# Two helices against a GntR-family regulator: what each interface residue does

## The starting design and how it sits

The target is a GntR family transcriptional regulator from Acuticoccus, a member of a large family of bacterial DNA-binding proteins. The binder is a 69-residue minibinder. Every complex described here is a computer model, and every binding outcome is a prediction drawn from such models, not a measurement.

Target sequence: MVLDDGADRSGMGRGMVSGAGSSAAARLYDDVRRRIISMEIAPDSILSRAELAREYGVSLTPVREAIQHLERDGLVVTFPQSRTVVTRIDASAMFEAHFLRVSVETEVVRKLAAGRHDDAWRQAGALIRMQESLVGDIDQIGMFYSLDDTFHRLLFTEIGHLGIYGLLSGLSGHLARARRLDVPRTEKMQAVVDEHRAVLDALLVNDPEGAAEAMRGHLSGTIRRIQALRAAHPNAFIAA

Starting binder sequence: DNKKLLKVLKEFYEFFKKEHGGDDDDDKDITKEFKEVIKLAKSSKGDDDEDRKEIFKRFGKLLKYFQKQ

In silico complex, binder last:
Amino acid sequence: MVLDDGADRSGMGRGMVSGAGSSAAARLYDDVRRRIISMEIAPDSILSRAELAREYGVSLTPVREAIQHLERDGLVVTFPQSRTVVTRIDASAMFEAHFLRVSVETEVVRKLAAGRHDDAWRQAGALIRMQESLVGDIDQIGMFYSLDDTFHRLLFTEIGHLGIYGLLSGLSGHLARARRLDVPRTEKMQAVVDEHRAVLDALLVNDPEGAAEAMRGHLSGTIRRIQALRAAHPNAFIAA
Amino acid sequence: DNKKLLKVLKEFYEFFKKEHGGDDDDDKDITKEFKEVIKLAKSSKGDDDEDRKEIFKRFGKLLKYFQKQ
């Protein structure tokens, strides 16, 4: 199973929902979210509750719960007495998620750079080396981004705020989709590896402002390309 | 190249053993899967696309385990 930005987050991403959904609903949400973000399920696609229940071998209750979660994330909309539709990418939501991600993740690395985290930095290095082994392997772009997600998640685990990672993930669906629309290229994949290395290098030498600057640069790539992405994929975005 | 991939796979296995050297059934299943993925990487010639796809498919399942931590 290929991991993605939404894998296995049943906690803080749903922390304000009393009686958190069943294990089946959580697995269904994760898998459908992954398919929406990877564009396997494209914008404007119609999701049938009956078809999802049949496909995943579950009753309608977990399907409804998963759809409600996806709707809270802004990835689907359900029309009254009617169909559920995958939303188009909302550029305003992308900018909002970017602002929050940058604000939080630069602070995370700034604080981590002030301490010793030898085992975590060994793990981060291994994640980066695994990503590097995939550079140029376009067929493995899903694994490449799963490793990217794991790198960021490791930082939140190390600072003791994994719940915040879940909240950011729930808000980042439009940004994550836009990132996946950007055609994978060897030079882009290498740039991501170099950016992760720059963050880790600053952490290893206890340089808080260097780490924050490297993280800000790393998180900003998709936003810088938003006009090109809209021009190349007009039907994936909400009309301006 | 499979030599670099094999080295990284072994590093992940060592991280898993350091944190999860327990005897429960899940740890034993994960240990078995790591060993199988490493064995496949050792036997692969590096230019076999089907072996490479299988290695990363199986590693993806193991990576999900690390994300639960």

The binder has three helices, and the first and third make the contacts. On helix 1, Leu5, Val8, Leu9 and Phe12 gather around the target's Met130, with Val8 also against Arg129 and Phe12 reaching Ala126 and Leu127. Phe15 lies on Arg122, Gln123 and Ala126. Charged pairs frame this greasy strip: binder Glu11 with target Arg129, and binder Lys18 with target Asp119, although Lys18 also sits near the like-charged Arg122.

On helix 3, the Arg52 side chain hydrogen-bonds to the backbone of target Ser133 and forms a salt bridge with Asp137. Phe56 covers Leu134 and Gln140, Phe59 covers Met130 and Met143, and Leu63 rests on Ser146, Leu147 and Thr150. Near the end of the helix, Gln67 hydrogen-bonds to Thr150 and, through its own backbone, to Arg153. This was the first working design.

## Glu11, Phe15 and Leu9 on helix 1

The first mutant, p.Glu11Asp/p.Phe15Trp, altered the partner of target Arg129 and the ring lying on Arg122, Gln123 and Ala126. Predicted affinity for the target decreased sharply relative to the working design. The model no longer placed the binder reliably, so there were no new contacts to read. One possible reason is that Asp, a carbon shorter than Glu, reaches Arg129 less easily, but the larger Trp changed at the same time.

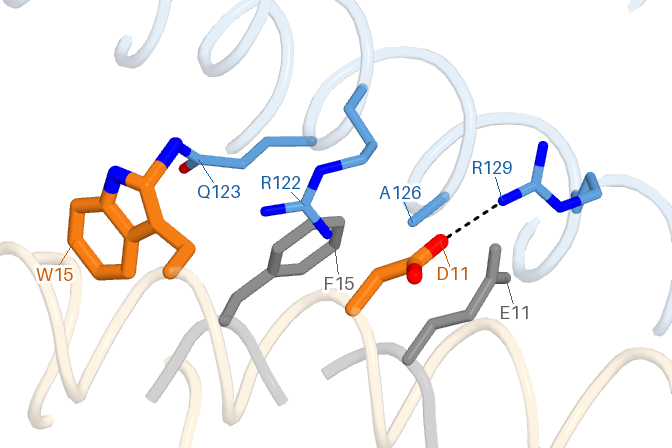
Close-up of p.Phe15Trp and p.Glu11Asp, with the old side chains in gray, the new ones in orange and target residues Arg122, Gln123, Ala126 and Arg129 in blue. Dashes in these pictures mark polar contacts in a single prediction; some don't hold up in repeat predictions, and the text doesn't count them.

The next mutant, p.Leu9Phe/p.Lys57Tyr, changed a helix 1 leucine resting on target Met130 and a helix 3 lysine with no lasting target contact. Probably, the pair leaves the binder holding the target much less tightly, according to the models. Again the docked position was unreliable. Phe is bulkier than Leu and may crowd the space beside Met130, though Tyr57 could have contributed. The working design stayed as it was.

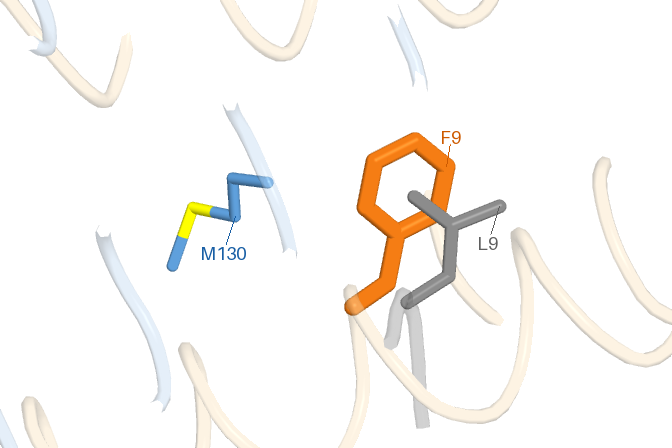
Close-up of p.Leu9Phe beside target residue Met130.

## Phe12, Phe15 and the Leu63 patch

The mutant p.Phe12Leu/p.Lys61Glu/p.Leu63His touched both helices. Phe12 had covered Ala126, Leu127 and Met130, Leu63 had covered Ser146, Leu147 and Thr150, and Lys61 had made no steady contact. For the complex, this was predicted to be a strongly affinity-reducing change. No dependable arrangement emerged. Two nonpolar contacts were altered together, and losing the Phe12 ring or placing a more polar His on the Leu63 patch could each have weakened the packing.

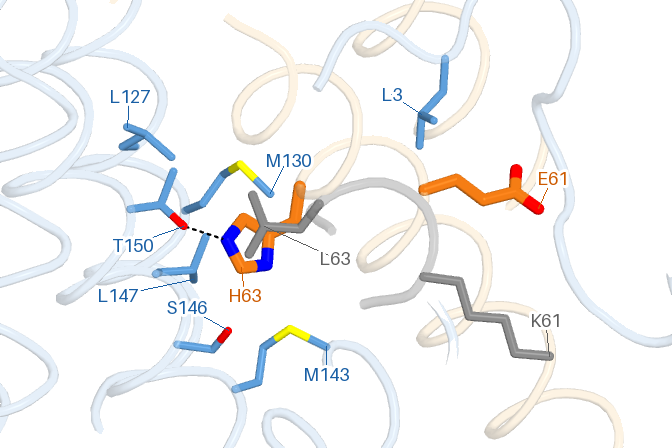
Close-up of p.Leu63His and p.Lys61Glu, with target residues Met143, Ser146, Leu147 and Thr150 among those drawn.

In p.Phe15Tyr/p.Leu63Phe, position 15 kept an aromatic ring but gained a hydroxyl, while the residue on the Ser146, Leu147 and Thr150 patch became a larger aromatic. With this mutant, binding was expected to fall far below the working design. The model could not settle on a binding position. The added bulk at 63 may not fit, but the two mutations cannot be separated.

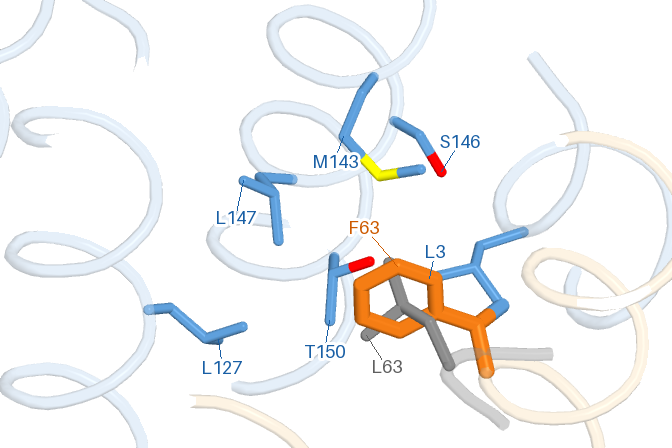
Close-up of p.Leu63Phe, with target residues Met143, Ser146, Leu147 and Thr150 among those drawn.

The mutant p.Phe15Ile/p.Arg52Phe/p.Gln67Glu replaced the ring over Arg122, Gln123 and Ala126, the arginine paired with Asp137 and Ser133, and the glutamine bonded to Thr150 and Arg153. Computed affinity dropped steeply against the working design, and the binder's placement became uncertain. Phe52 cannot form a salt bridge with Asp137, a plausible part of the loss, though three contact residues had changed.

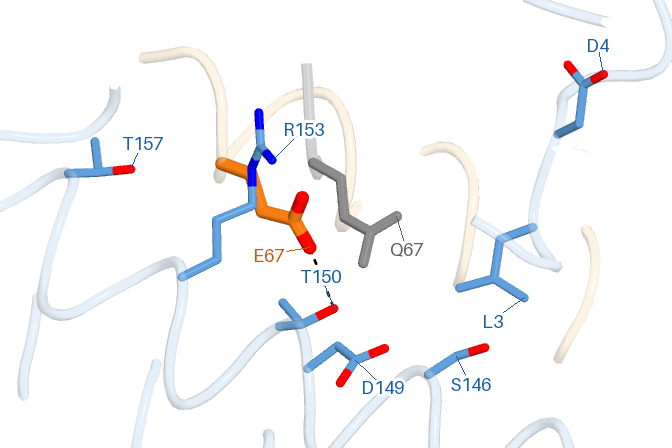
Close-up of p.Gln67Glu, with target residues Asp149, Thr150 and Arg153 among those drawn.

## Arg52 and the Asp137 loop

The mutant p.Leu5Trp/p.Glu19Thr/p.Arg52Asn changed the leucine on Met130, a helix 1 glutamate that only grazed Gln123, and Arg52 with its bonds to Ser133 and Asp137. Probably, it leaves the binder gripping the target far less tightly, by prediction. The modelled pose could not be trusted. Asn52 is uncharged and cannot replace the salt bridge to Asp137, but bulky Trp5 may also have interfered.

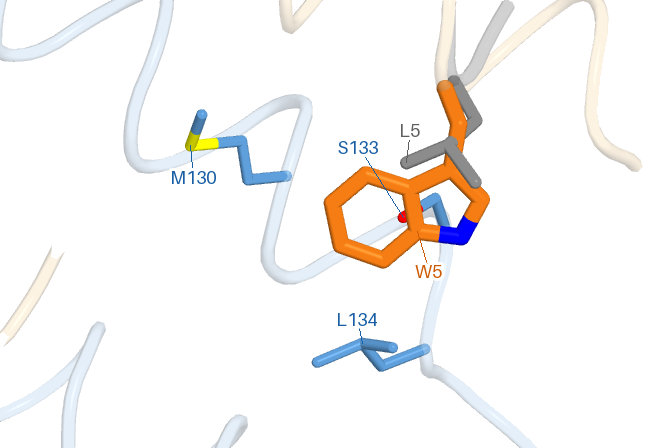
Close-up of p.Leu5Trp near target residues Met130, Ser133 and Leu134.

A milder substitution at 52 came with p.Glu19Arg/p.Arg52Lys/p.Lys61Asn; Lys61 still had no steady partner. The variant was predicted to be an affinity-reducing change, by a plain margin, though smaller than those before. Here the interface could be read, in a shifted pose. Lys52 kept the salt bridge with Asp137 but not the hydrogen bond to the Ser133 backbone, while Arg19 gained a hydrogen bond to Gln123. Asn61 touched nothing steadily. The lost bond at Ser133 may explain part of the drop.

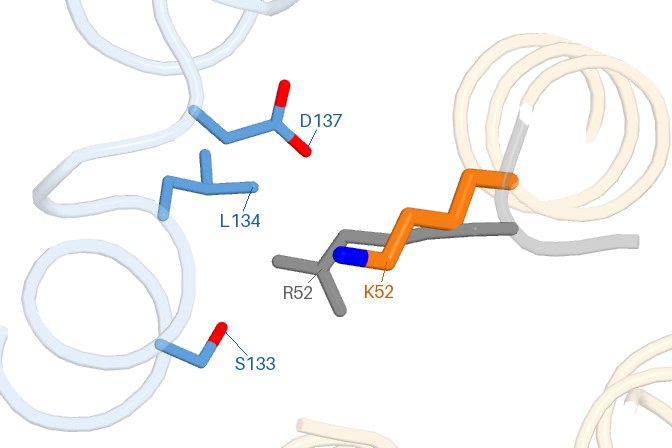
Close-up of p.Arg52Lys near target residues Ser133, Leu134 and Asp137.

## The Met143 to Thr150 patch, with Leu5 and Leu9 opposite

The mutant p.Phe15Met/p.Leu63Glu/p.Lys68Phe changed the Phe15 ring, the leucine on Ser146, Leu147 and Thr150, and a lysine that brushed Arg153. Binding was expected to stay about level with the working design, which was kept. The binder had shifted: Met15 lay on Gln123 and Leu127, Glu63 on Gly142 and Met143, and Phe68 skimmed Arg33, Asp149, Tyr165 and Ser169. Leu5 lost Met130 and Phe12 lost Ala126, while Phe12 gained Leu147 and Phe56 gained Ser133 and Asp137. These exchanges may roughly cancel, so this result says little about Glu63 in the original pose.

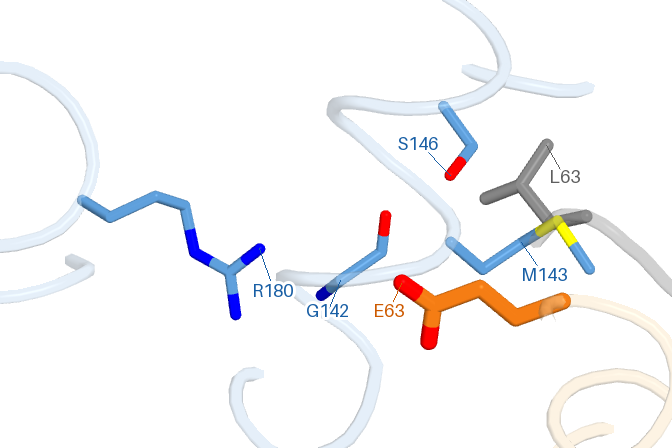
Close-up of p.Leu63Glu, the old binder laid onto the new pose, with target residues Gly142, Met143, Ser146 and Arg180.

Next, p.Glu11Asp/p.Leu63Met/p.Lys68Arg shortened the partner of Arg129, exchanged one nonpolar side chain for another on the Leu63 patch, and kept the charge of the lysine brushing Arg153. Predicted affinity was sharply lower than that of the working design, with no reliable placement. Asp11 had now accompanied two large losses with different partners, which fits a need for Glu's longer reach without proving it.

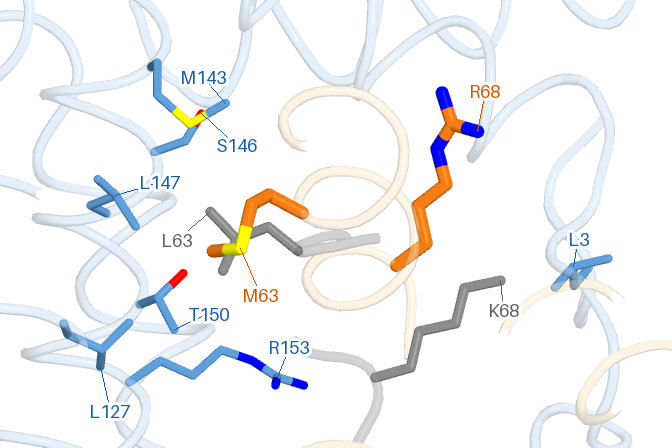
Close-up of p.Leu63Met and p.Lys68Arg, with target residues Met143, Ser146, Leu147, Thr150 and Arg153 among those drawn.

The mutant p.Leu5Lys/p.Phe56Leu/p.Lys57Leu altered the Leu5 contact with Met130, the Phe56 contact with Leu134 and Gln140, and the uncommitted Lys57. Probably, the models suggest, this binder holds the target much less tightly. Its position was left unresolved. A charged Lys5 suits nonpolar Met130 poorly, although the other two mutations may have mattered.

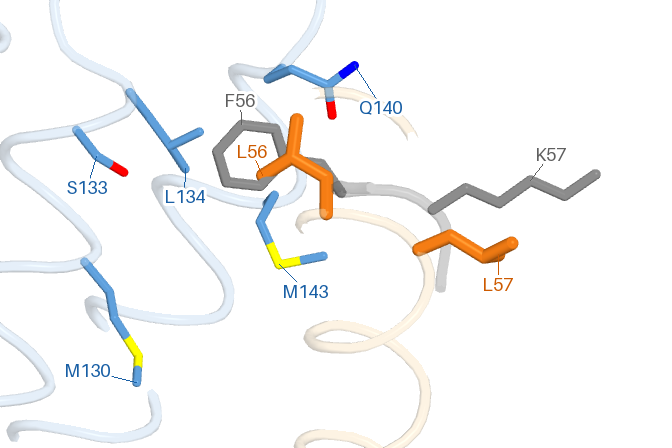
Close-up of p.Phe56Leu and p.Lys57Leu, with target residues Met130, Ser133, Leu134, Gln140 and Met143.

In p.Leu9Glu/p.Leu63Val, an acidic residue replaced the leucine on Met130, and a smaller one replaced the leucine on Ser146, Leu147 and Thr150. The variant was computed to be a strongly affinity-reducing change, again without a trustworthy pose. Glu9 would set a charge against Met130, a likely penalty, while Val63 offers less surface.

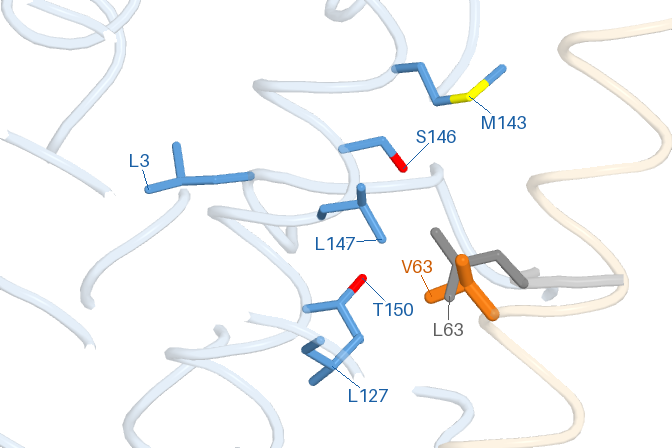
Close-up of p.Leu63Val, with target residues Met143, Ser146, Leu147 and Thr150 among those drawn.

## The helix 3 lysines and the Phe12 ring

The mutant p.Lys61Glu/p.Lys64Arg changed two helix 3 residues that had no steady target contact. Binding was expected to decrease relative to the working design, plainly but not drastically. The binder adopted a different pose, in which Glu61 still found no partner and Arg64 only skimmed Asp30. Those contacts do not explain the drop.

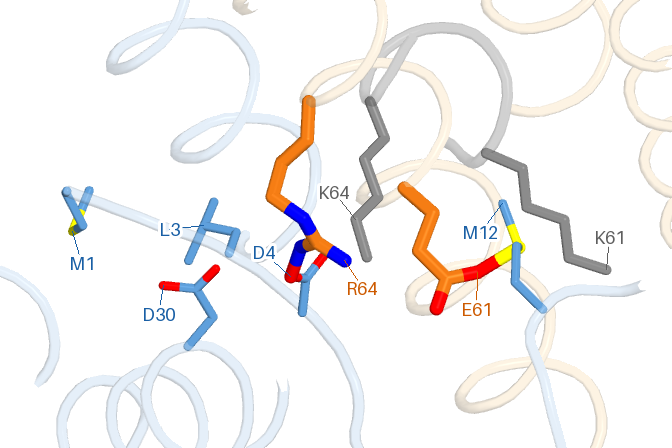
Close-up of p.Lys64Arg and p.Lys61Glu, with target residues Met1, Leu3, Asp4, Met12 and Asp30.

Back on helix 1, p.Leu5His/p.Phe12Ile altered two neighbors of Met130, the second of which also covered Ala126 and Leu127. Predicted affinity decreased heavily from the working design, and the docking was unreliable. Ile12, like Leu12 earlier, lacks an aromatic ring, which may cost packing area; the more polar His5 is an equally open suspect.

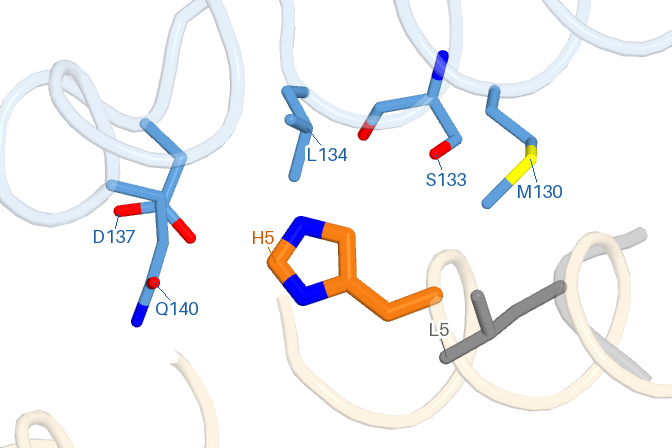
Close-up of p.Leu5His, with target residues Met130, Ser133, Leu134, Asp137 and Gln140.

The mutant p.Leu63Thr/p.Lys64Met/p.Lys68Arg exchanged the leucine on Ser146, Leu147 and Thr150, the unengaged Lys64, and the lysine grazing Arg153. Probably, it leaves the binder with a much weaker hold on the target, by prediction. No stable placement could be read. Thr63 is smaller and more polar than Leu, which may weaken that patch, but the mutations were not separated.

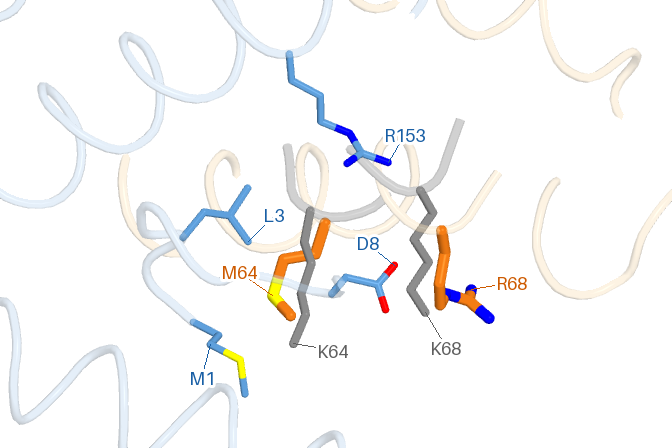
Close-up of p.Lys68Arg and p.Lys64Met, the variant laid onto the earlier design's pose, with target residues Met1, Leu3, Asp8 and Arg153.

## Positions 5, 52 and 56 around Met130 and Ser133

The mutant p.Leu5Ile/p.Glu19Arg changed the shape of the side chain on Met130 and reversed the charge of the residue grazing Gln123. For the complex, it was predicted to be an affinity-enhancing change, by a plain margin. Ile5 still rested on Met130 and Arg19 still only grazed Gln123, so the listed contacts do not explain the gain. Both mutations were carried forward into a new working design.

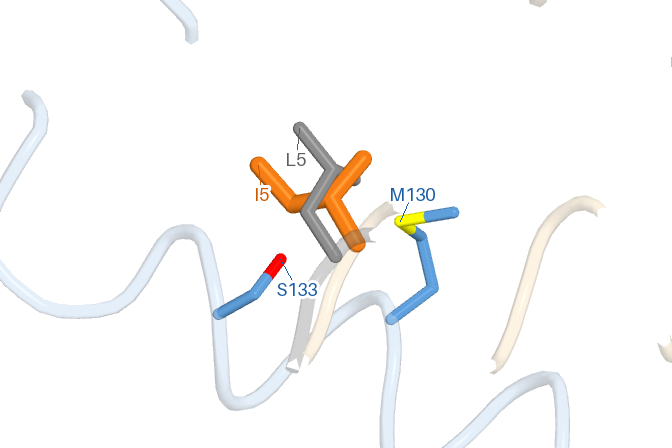
Close-up of p.Leu5Ile near target residues Met130 and Ser133.

On that background, p.Ile5Leu/p.Arg52Asn restored the original leucine and removed the arginine bonded to Ser133 and Asp137. Binding was expected to fall far below the new working design, and the pose became unreliable. Because Leu5 had been compatible with a well-defined pose in the starting design, the lost charge at 52 is the likelier cause, though not an isolated one. Ile5 and Arg52 stayed.

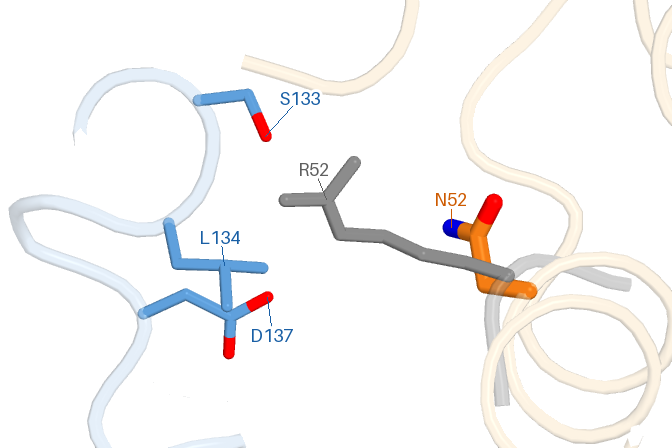
Close-up of p.Arg52Asn, the variant laid onto the earlier design's pose, with target residues Ser133, Leu134 and Asp137.

The mutant p.Val8Ile/p.Phe56Met/p.Lys68Gln changed the residue on Ala126, Arg129 and Met130, the ring on Met130, Leu134 and Gln140, and the lysine brushing Arg153. Predicted affinity increased plainly over the working design. All three new side chains kept their predecessors' contacts, while Phe59 lost its contact with Met143. The larger Ile8 may fill its nonpolar site better, but the contacts do not show which mutation helped. All three were adopted.

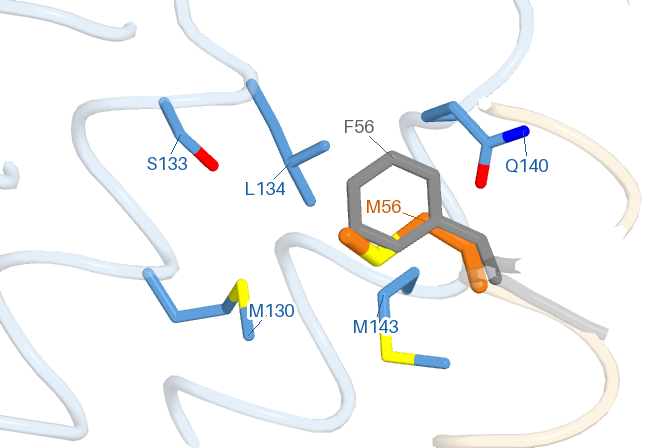
Close-up of p.Phe56Met, with target residues Met130, Ser133, Leu134, Gln140 and Met143.

## The finished interface

That mutant was the overall best, predicted to bind far more tightly than the starting design. It carries p.Leu5Ile/p.Val8Ile/p.Glu19Arg/p.Phe56Met/p.Lys68Gln.

Final binder sequence: DNKKILKILKEFYEFFKKRHGGDDDDDKDITKEFKEVIKLAKSSKGDDDEDRKEIMKRFGKLLKYFQQQ

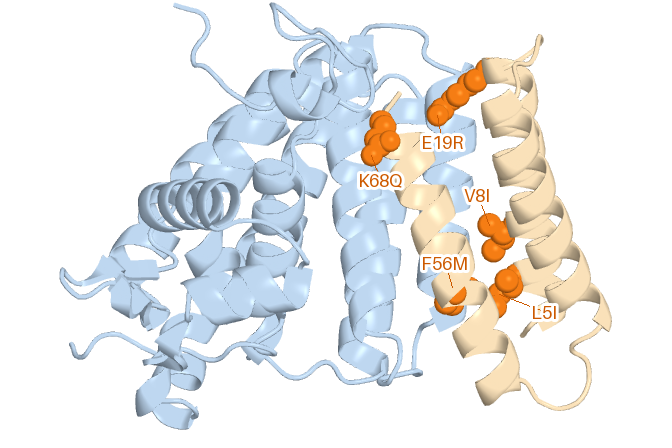
The whole final complex, with the target in pale blue, the binder in pale orange and the side chains that differ from the start as orange spheres.

## What this target wants from a binder

The predictions favor a nonpolar helix 1 face around target Met130: Ile at 5 and 8, Leu at 9 and Phe at 12. Trp, Lys or His at 5, Phe or Glu at 9, and Leu or Ile at 12 all appeared in mutants with large predicted losses, though never alone. Phe is the safest choice at 15; Trp, Tyr and Ile accompanied large losses, and Met held level only in a shifted pose.

Charge matters at the edges. The predictions favor Glu11 opposite Arg129 and Arg52 opposite Ser133 and Asp137. Asp11, and Phe or Asn at 52, came with large losses, while Lys52 came with a smaller one. Lys18 opposite Asp119 was never varied.

On helix 3, Met56 suits the Leu134 and Gln140 surface in the best design, and Phe56 was workable. Leu63 is the best-supported choice over Leu147 and Thr150: His, Phe, Met, Val and Thr accompanied large losses, and Glu held level only after the binder moved. Gln67 merits keeping for its bonds to Thr150 and Arg153, though Glu67 appeared only once, among other mutations. Residues without steady contacts still call for care, since changing Lys61 and Lys64 together lowered predicted affinity.